The target is the anti-sigma K factor RskA C-terminal domain-containing protein from Sphingomonas sp.

Target sequence: MLVAALGTEKPVPAVFEPATGRLRLAGSPAVAAGRVAQLWVIGGDATPHALGLLGDGDNALVLTGVDAARLVAGATLAVSDEPPGGSPQSTPTGPVVATGALRAV

Starting nanobody, numbered sequentially along the chain: QVQLQESGGGLVQSGGSLRLSCAASRNISDFSTIGWYRQAPGNQRELVASIIGGILEAYVDSVKGRFTISRDIAENTVYLQMNSLNPEDTAVYYCKGKTYGDDSYYEYWGKGTQVTVSS

Co-folded model of the target and the binder:
């Protein structure tokens, strides 16, 4: 099981279960009005890879394949503030509002 | 119309350190990503480190723990502190930036600075 705390002042806990691919967030980092929060993972290639959009409140994502494999200890989860529908690019187009490193527990 | 100018390259012995600078002609807070790539002779240009979305520092595994990217917003400058250098780090180092935007990004490249690490 891998855990991260996204952000510093009011961190959003994240838990990833590798066996099931389930990623759960207890909340969502705040973004500007009319924008959407988008979740990314960054590993040893230093390149952000999109995992999905976050809604208000708790979030649950089911990751498979390459996306799930990127969630290892030492990888970083990040949330960016994006236009409705998410980044129009393969990388963030808005500011990163929260980060947290994954660690094994 | 953005200009990025690298400096700080040179010749250094294995185990040594260098600090590269990338001066930007505009506010570096305008970049959605800004960072460093390198290219050794005969190789493709590869990512080294970047600052993403203003706060996220990202490093490729080969430099993690040895290199530190940072920025000084007041000076419009991005730095790469390179420690524990080895001959495999020999390359031309390029500063690259992408601005925030809706539909079209311009990617801006500096002209590069040579880093040579002798054994």
């Amino acid at each position: 099981m891998l855990v991260a705390a996204l952000g510093t002042e009011k961190p959003v806990p994240a838990v990833f279960e590798p066996a099931t691919g389930r990623l759960r967030l207890a909340g969502s980092p705040a973004v500007a009005a009319g924008r959407v929060a988008q979740l990314w993972v960054i590993g040893g290639d230093a390149t952000p890879h999109a995992l999905g959009l976050l809604g208000d409140g708790d979030n649950a994502l089911v990751l498979t394949g390459v996306d799930a494999a990127r969630l290892v200890a030492g990888a970083t989860l990040a949330v960016s503030d994006e236009p409705p529908g998410g980044s129009p690019q393969s990388t963030p187009t808005g500011p990163v509002v929260a980060t947290g490193a994954l660690r094994a527990v | 119309q953005v200009q990025l100018q690298e400096s700080g390259g040179g010749l250094v012995q294995s185990g040594g350190s260098l600090r590269l600078s990338c001066a930007a002609s505009r506010n570096i807070s305008d970049f959605s990503t800004i960072g460093w790539y390198r290219q050794a002779p005969g190789n493709q240009r590869e990512l080294v480190a970047s600052i993403i979305g203003g706060i996220l520092e990202a490093y490729v595994d080969s430099v993690k723990g040895r290199f530190t990217i940072s920025r000084d917003i007041a000076e419009n400058t991005v730095y790469l502190q390179m420690n524990s250098l080895n001959p495999e780090d020999t390359a031309v180092y390029y500063c690259k930036g992408k601005t925030y935007g809706d539909d079209s990004y311009y990617e801006y490249w500096g002209k590069g600075t040579q880093v040579t690490v002798s054994s």

All structures and binding outcomes here are computed predictions, not measurements.

The first trial makes the replacements K98->N and Y105->T in CDR3 of the starting design, which serves as the template, and predicted affinity falls. Y105 rests against target Q89, a contact the much shorter threonine does not keep. K98 has no stable partner, and asparagine only grazes target Q89 and T91. The lost aromatic contact may contribute, though the two effects cannot be separated.

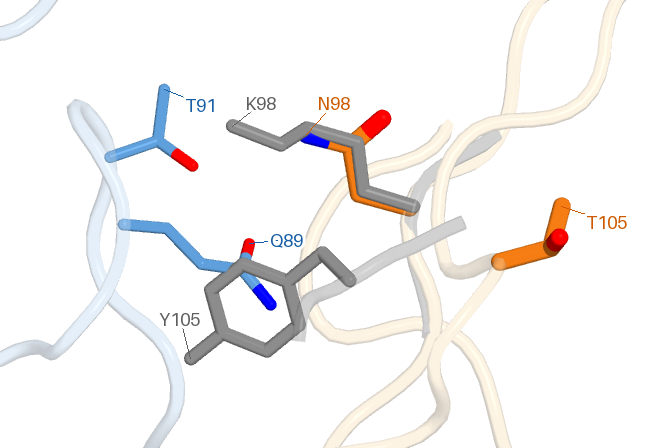
Y105->T and K98->N near target Q89 and T91, with the old binder laid onto the new pose, old side chains in gray, new ones in orange and target residues in blue. Throughout, dashed lines are the polar contacts of just the one model drawn; the text goes by what most predictions agree on, which may be fewer bonds.

Trial 2 pairs G53->M with Y59->Q in CDR2, and the variant is expected to be a far weaker binder. In the template, G53 forms a main-chain hydrogen bond with target V96, while Y59 only brushes target G43, G44 and A46. The variant has no reliable placement on the target. A side chain at 53 might disturb the close approach of the two backbones.

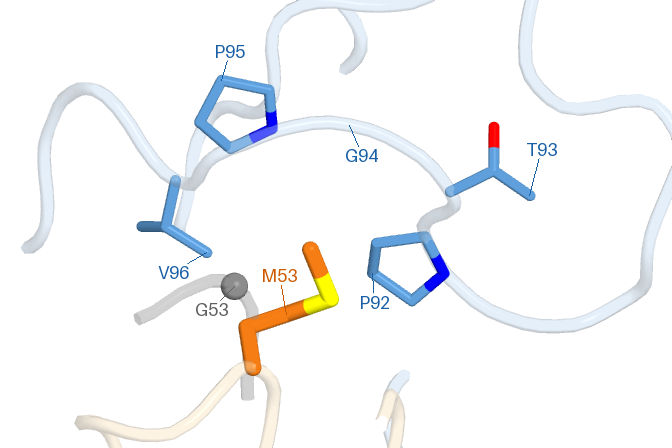
G53->M beside the target stretch from P92 to V96.

With S32->Y in CDR1 and D102->Y in CDR3, predicted affinity drops sharply in trial 3. Both original residues are small and polar and lie at the rim of the interface, S32 just reaching target P92 and D102 just reaching target P88. No dependable complex emerges with the tyrosines. A large ring may be hard to accommodate beside this proline-rich target loop, but either replacement could be responsible.

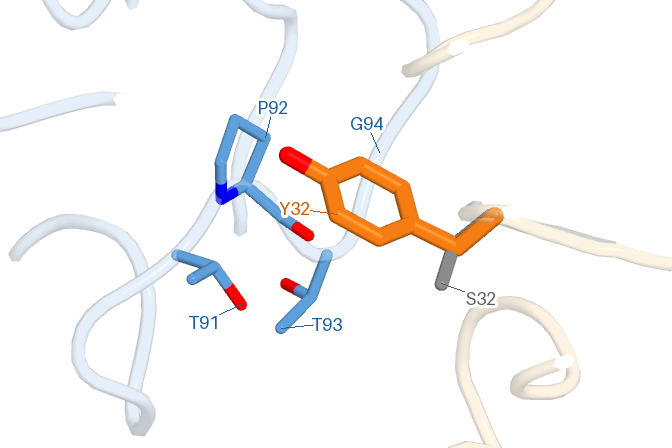
S32->Y near target T91, P92, T93 and G94, with the variant laid onto the template's pose.

Trial 4 combines G53->P and Y59->F, which are predicted to impair binding severely. The binding mode becomes uncertain. Phenylalanine removes only a hydroxyl from a residue that hardly meets the target, so proline is the likelier cause. It restricts the CDR2 backbone and has no amide hydrogen, both plausible problems where G53 hydrogen-bonds to the main chain of target V96.

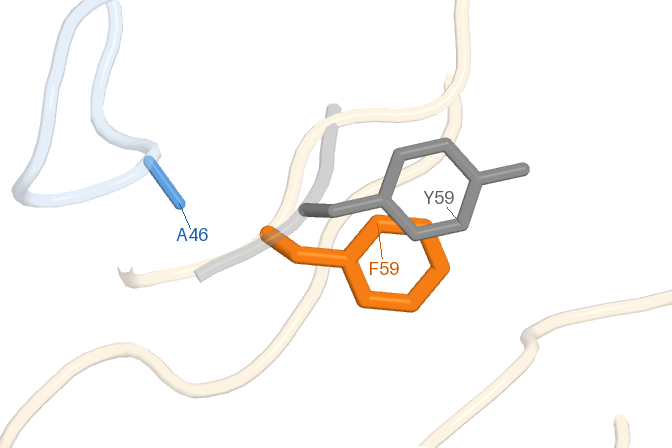
Y59->F next to target A46.

In trial 5, I52->M in CDR2 and D103->A in CDR3 give a much lower predicted affinity. I52 sits against the rings of target P48 and P92, whereas D103 makes only glancing contact with target Q89. The variant cannot be placed with confidence. Methionine is hydrophobic too, but its long, flexible chain may fit these prolines less well than branched isoleucine.

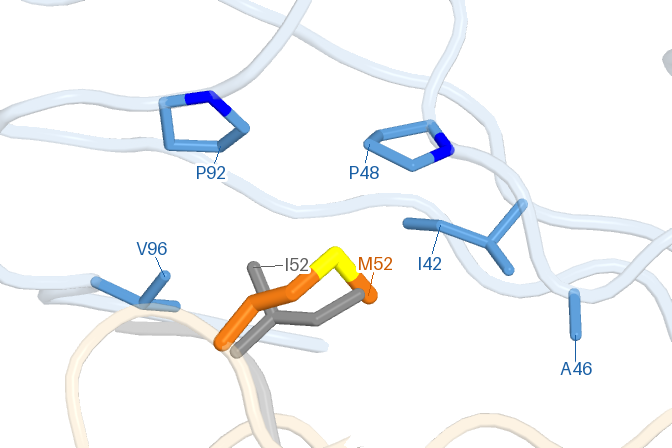
I52->M among target I42, A46, P48, P92 and V96.

Trial 6 introduces I52->V and Y105->P, and a far weaker binder is expected. Valine keeps the branching of isoleucine but is one carbon shorter, which could loosen the fit against target P48 and P92. Proline removes the ring that meets target Q89 and constrains CDR3. With no trustworthy structure for the variant, both explanations remain open.

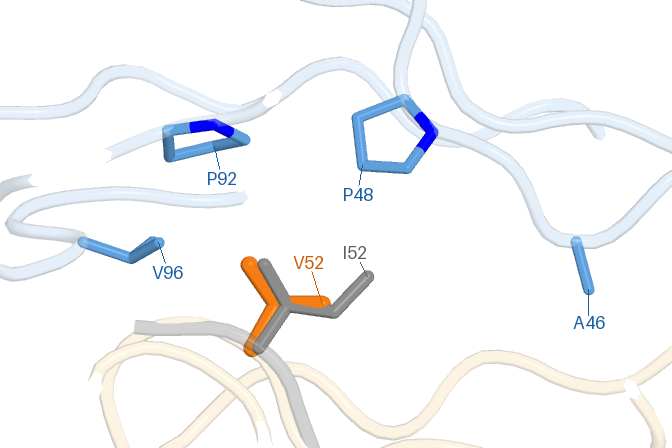
I52->V facing target A46, P48, P92 and V96.

The replacements in trial 7 are K98->T and Y105->H, and predicted affinity falls steeply. Histidine gives up the contact of Y105 with target Q89, and threonine at 98 comes only faintly into touch with that glutamine. These small changes do not account for so large a loss. K98 may matter to the shape or charge of CDR3 even without a steady target partner.

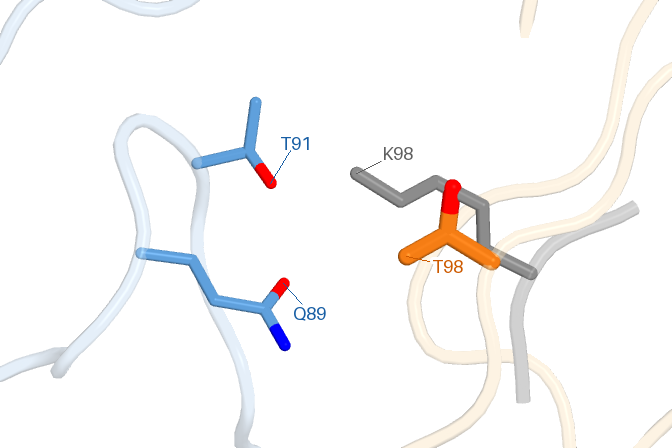
K98->T near target Q89 and T91.

Trial 8, with Y59->I and K98->H, is predicted to impair binding greatly. Y59 only skims target G43, G44 and A46, K98 has no lasting contact, and yet the variant finds no well-defined position on the target. The contacts offer no explanation, although predicted affinity has now fallen with asparagine, threonine and histidine in place of the lysine.

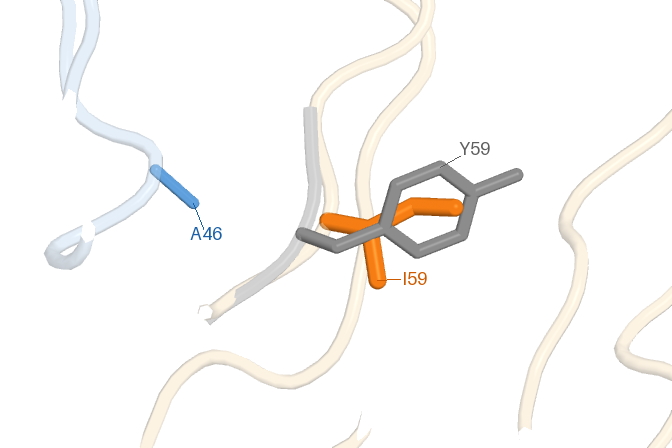
Y59->I beside target A46, with the variant laid onto the template's pose.

For I52->D with L56->V in trial 9, predicted affinity is far lower. Both positions belong to the hydrophobic face of CDR2: I52 covers target P48 and P92, and L56 lies on the target strand residues I42 and T99 and on V96. The modelled complex is unreliable. Aspartate would put a charge against nonpolar rings, and valine may be too short to cover the leucine's patch.

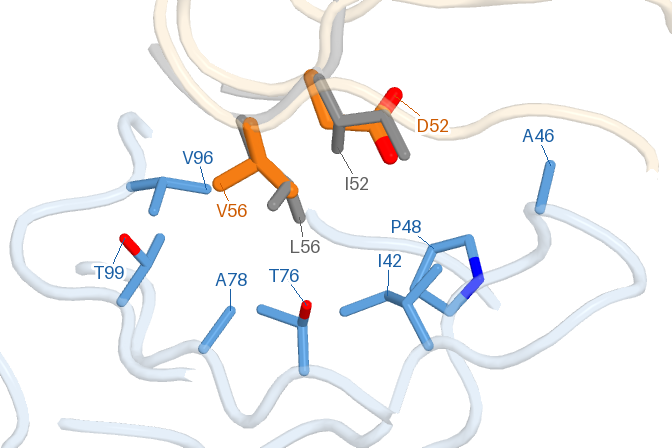
I52->D and L56->V near target I42, P48, V96 and T99, with the variant laid onto the template's pose.

Trial 10 joins I52->V to Y100->G in CDR3, and predicted affinity falls a long way. Y100 lies along target T93, G94 and P95, and glycine removes that side chain while making the loop more flexible. No clear binding mode results. Valine at 52 has now accompanied a large loss with different partners, suggesting that the full isoleucine is needed against target P48 and P92.

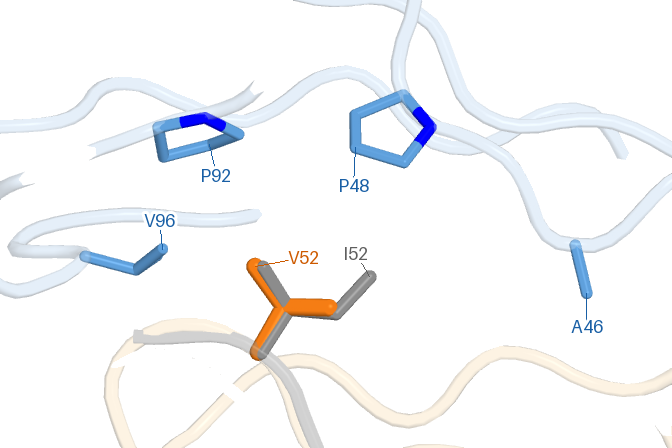
I52->V near target A46, P48, P92 and V96, with the variant laid onto the template's pose.

Trial 11 makes S32->N and Y105->H, and the variant is expected to be a stronger binder. Where serine only brushes target P92, asparagine hydrogen-bonds to its backbone and rests against target T93. A small amide suits an exposed loop whose main-chain groups are available as partners. H105 again loses the contact with target Q89, while binder L56 now also reaches target A78. The asparagine is the likelier source of the gain, and both replacements enter the template.

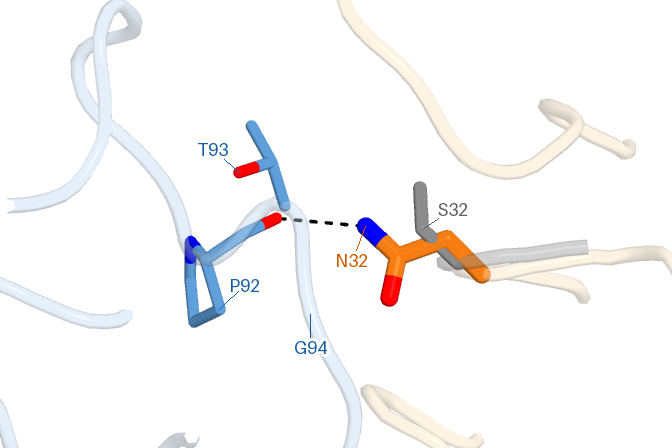
S32->N beside target P92, T93 and G94.

On this template, trial 12 makes L56->F and D102->E, and predicted affinity is much lower. L56 fits among target I42, A78, V96 and T99, while D102 is at the fringe, near target Q89. The variant's placement is uncertain. Glutamate keeps the charge and adds little length, so the more plausible difficulty is a broad, rigid ring in the space that leucine fills.

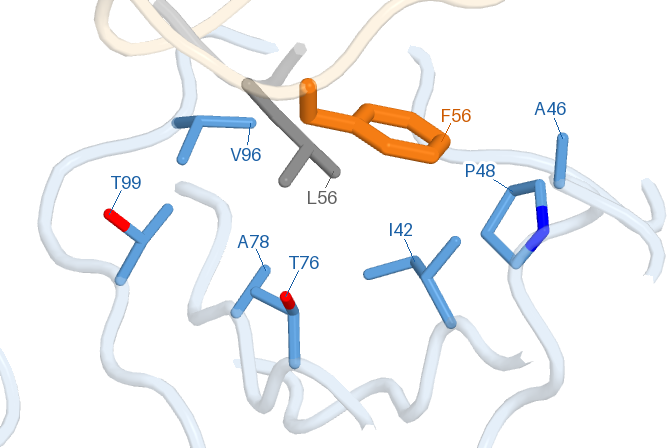
L56->F among target I42, P48, T76, A78, V96 and T99.

G53->R and Y100->K, in trial 13, are predicted to impair binding. Arginine lies along target P92, T93, G94 and V96 and hydrogen-bonds to the backbone of G94, but the main-chain bond from position 53 to target V96 is gone. K100 keeps none of the tyrosine's contact with target G94 and P95. A long side chain can therefore fit at 53, though its new contacts apparently do not offset what the pair gives up.

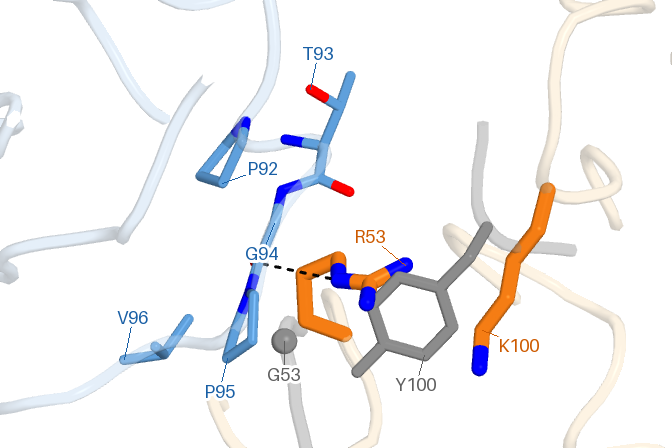
G53->R and Y100->K along the target stretch from P92 to V96.

Trial 14 brings together I52->L and D102->Y, and a much weaker binder is expected. Leucine has the size of isoleucine but branches farther from the backbone, which could alter the fit to target P48 and P92. No convincing complex is modelled. Tyrosine at 102, a position that only grazes target Q89, also accompanied the large loss in trial 3, so the leucine cannot be singled out.

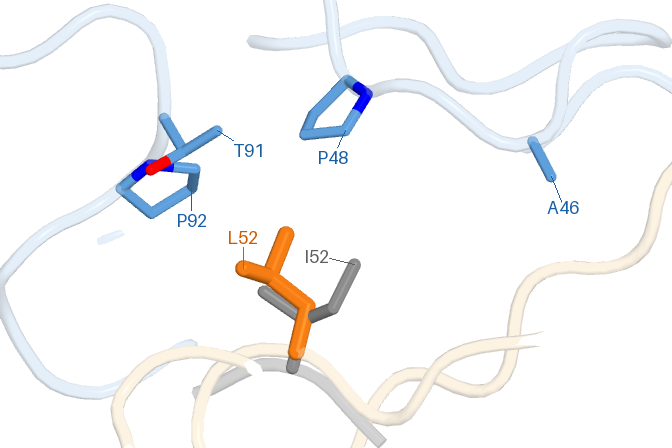
I52->L near target A46, P48, T91 and P92.

With L56->M and D102->M in trial 15, predicted affinity falls heavily. M56 retains target I42 and T99 and picks up T76, but leaves A78 and V96. M102 loses the aspartate's faint contact with target Q89. The departure from V96 may be costly, since binder G53 and I55 also hold that residue in the starting design. Removing the charge at 102 could contribute as well.

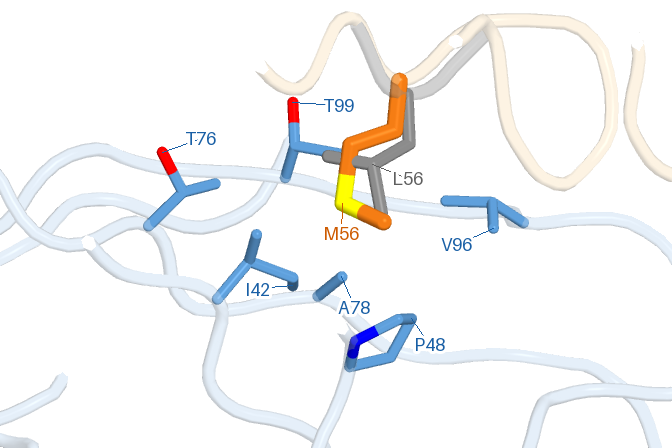
L56->M among target I42, P48, T76, A78, V96 and T99.

Trial 16 combines T33->I in CDR1 with Y100->K, and predicted affinity rises. T33 has no stable contact, whereas the larger, nonpolar isoleucine settles against target T91. K100 gives up target G94 and P95 and only brushes T93. Binder N32 now touches target G94 and hydrogen-bonds to its backbone, and binder K98 gains a hydrogen bond to target T91, although L56 loses target A78. Removing the tyrosine may give N32 room, but neither replacement is tested alone. Both are carried into the template.

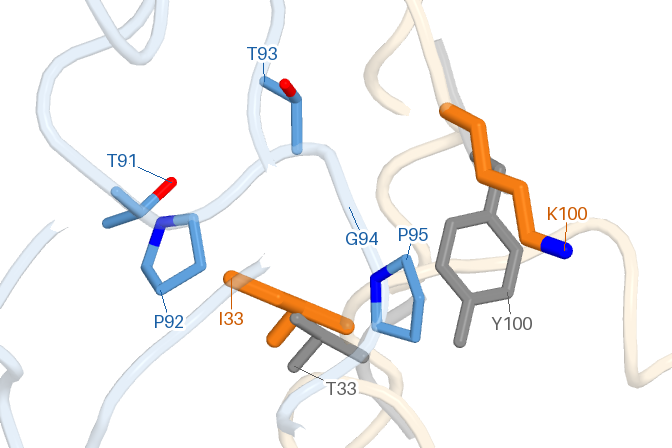
Y100->K and T33->I along the target loop from T91 to P95.

In trial 17, K98->S and the reversion K100->Y leave predicted affinity lower. Serine loses the lysine's hydrogen bond to target T91. Y100 forms its own bond to T91 and leans on target Q89 and T93, but binder N32 shifts, trading its backbone bonds to target P92 and G94 for one to T93 and losing touch with G94. The arrangement of N32 and K98 seems to be worth more than the added aromatic contact.

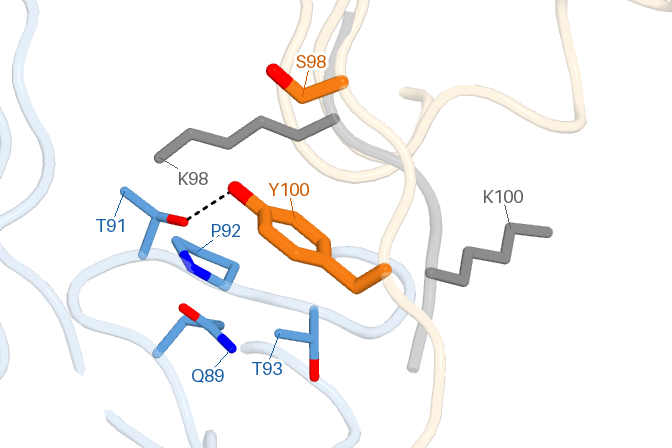
K100->Y and K98->S near target Q89, T91, P92 and T93.

Trial 18 makes I33->R and, in CDR3, Y106->R, giving what is expected to be a weaker binder. R33 only grazes target T91, and R106 loses the tyrosine's contact with target Q89. Binder N32 lets go of target G94 and binder V60 of target D45, while L56 regains target A78. This target loop is uncharged and offers arginine no salt bridge, which may explain why it substitutes poorly for the isoleucine and the ring.

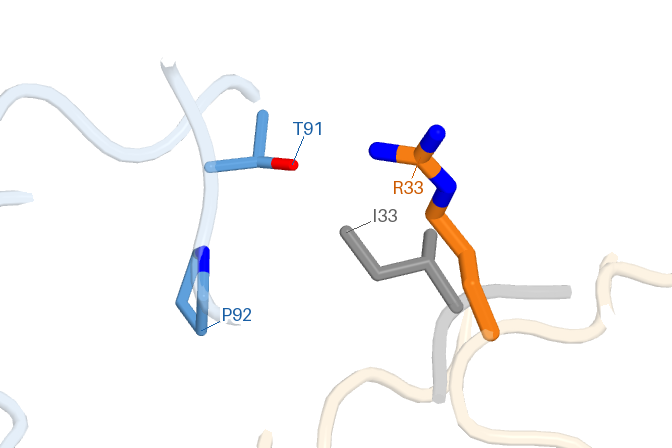
I33->R beside target T91 and P92.

Trial 19 pairs G53->K with L56->Y, and predicted affinity is far lower. In the template, G53 hydrogen-bonds to the backbone of target V96, and L56 covers target I42, V96 and T99. The variant has no dependable pose. Both replacements add bulk around V96, and the result agrees with the predicted losses in every other trial that changes either position.

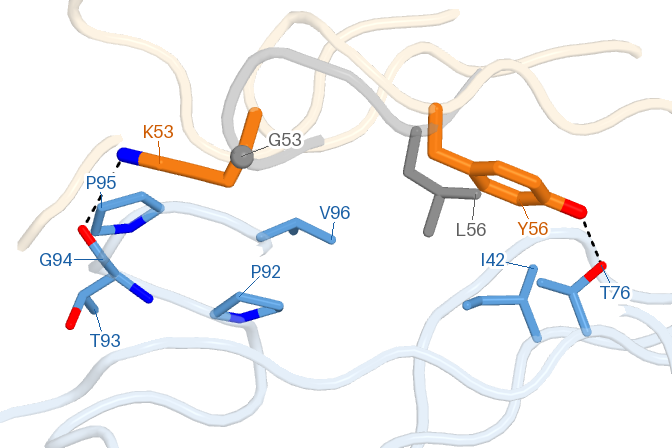
L56->Y and G53->K near target I42, T76 and the stretch from P92 to V96.

The best design is the template from trial 16, carrying S32->N, T33->I, Y100->K and Y105->H. It is expected to be a far stronger binder than the starting nanobody, and its interface is modelled with confidence.

Final sequence: QVQLQESGGGLVQSGGSLRLSCAASRNISDFNIIGWYRQAPGNQRELVASIIGGILEAYVDSVKGRFTISRDIAENTVYLQMNSLNPEDTAVYYCKGKTKGDDSHYEYWGKGTQVTVSS

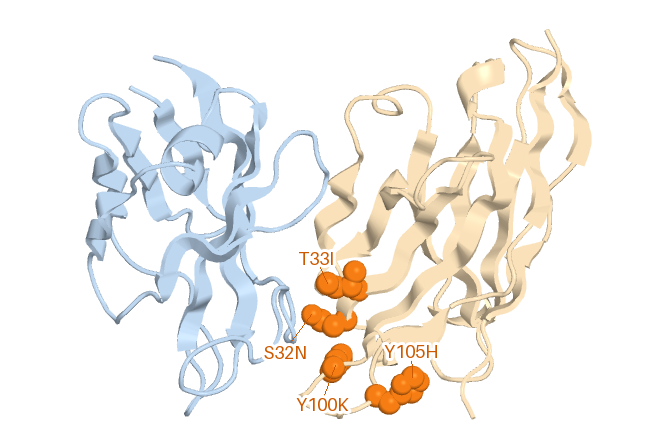
The whole final complex, with the target in pale blue, the binder in pale orange and the side chains that differ from the start as orange spheres.

Against this target, the predictions favor keeping the hydrophobic face of CDR2: I52 against target P48 and P92, I55 on target V96, and L56 across target I42, V96 and T99, with glycine at 53 for the main-chain bond to V96. Even conservative replacements at 52 and 56 accompany large predicted losses. Binder L47, A58, V60 and D61 hold the target loop from G44 to A46, but their alternatives are untested.

The predicted gains come along the target loop from Q89 to G94. It favors a small amide at binder position 32 for the backbone of P92 and G94, a branched hydrophobic residue at 33 against T91, and lysine at 98 to hydrogen-bond with T91. Target Q89 is met by the backbone of binder G101 and the ring of Y106. Tyrosine is dispensable at 100 and 105, where the best design has lysine and histidine.

The predictions argue against a side chain at 53, an aromatic ring at 32 or 56, arginine at 33 and 106, and replacing K98. They also discourage changing Y59 or D102, despite how little these touch the target. Every trial changes two residues together, so each preference at a single position remains an inference.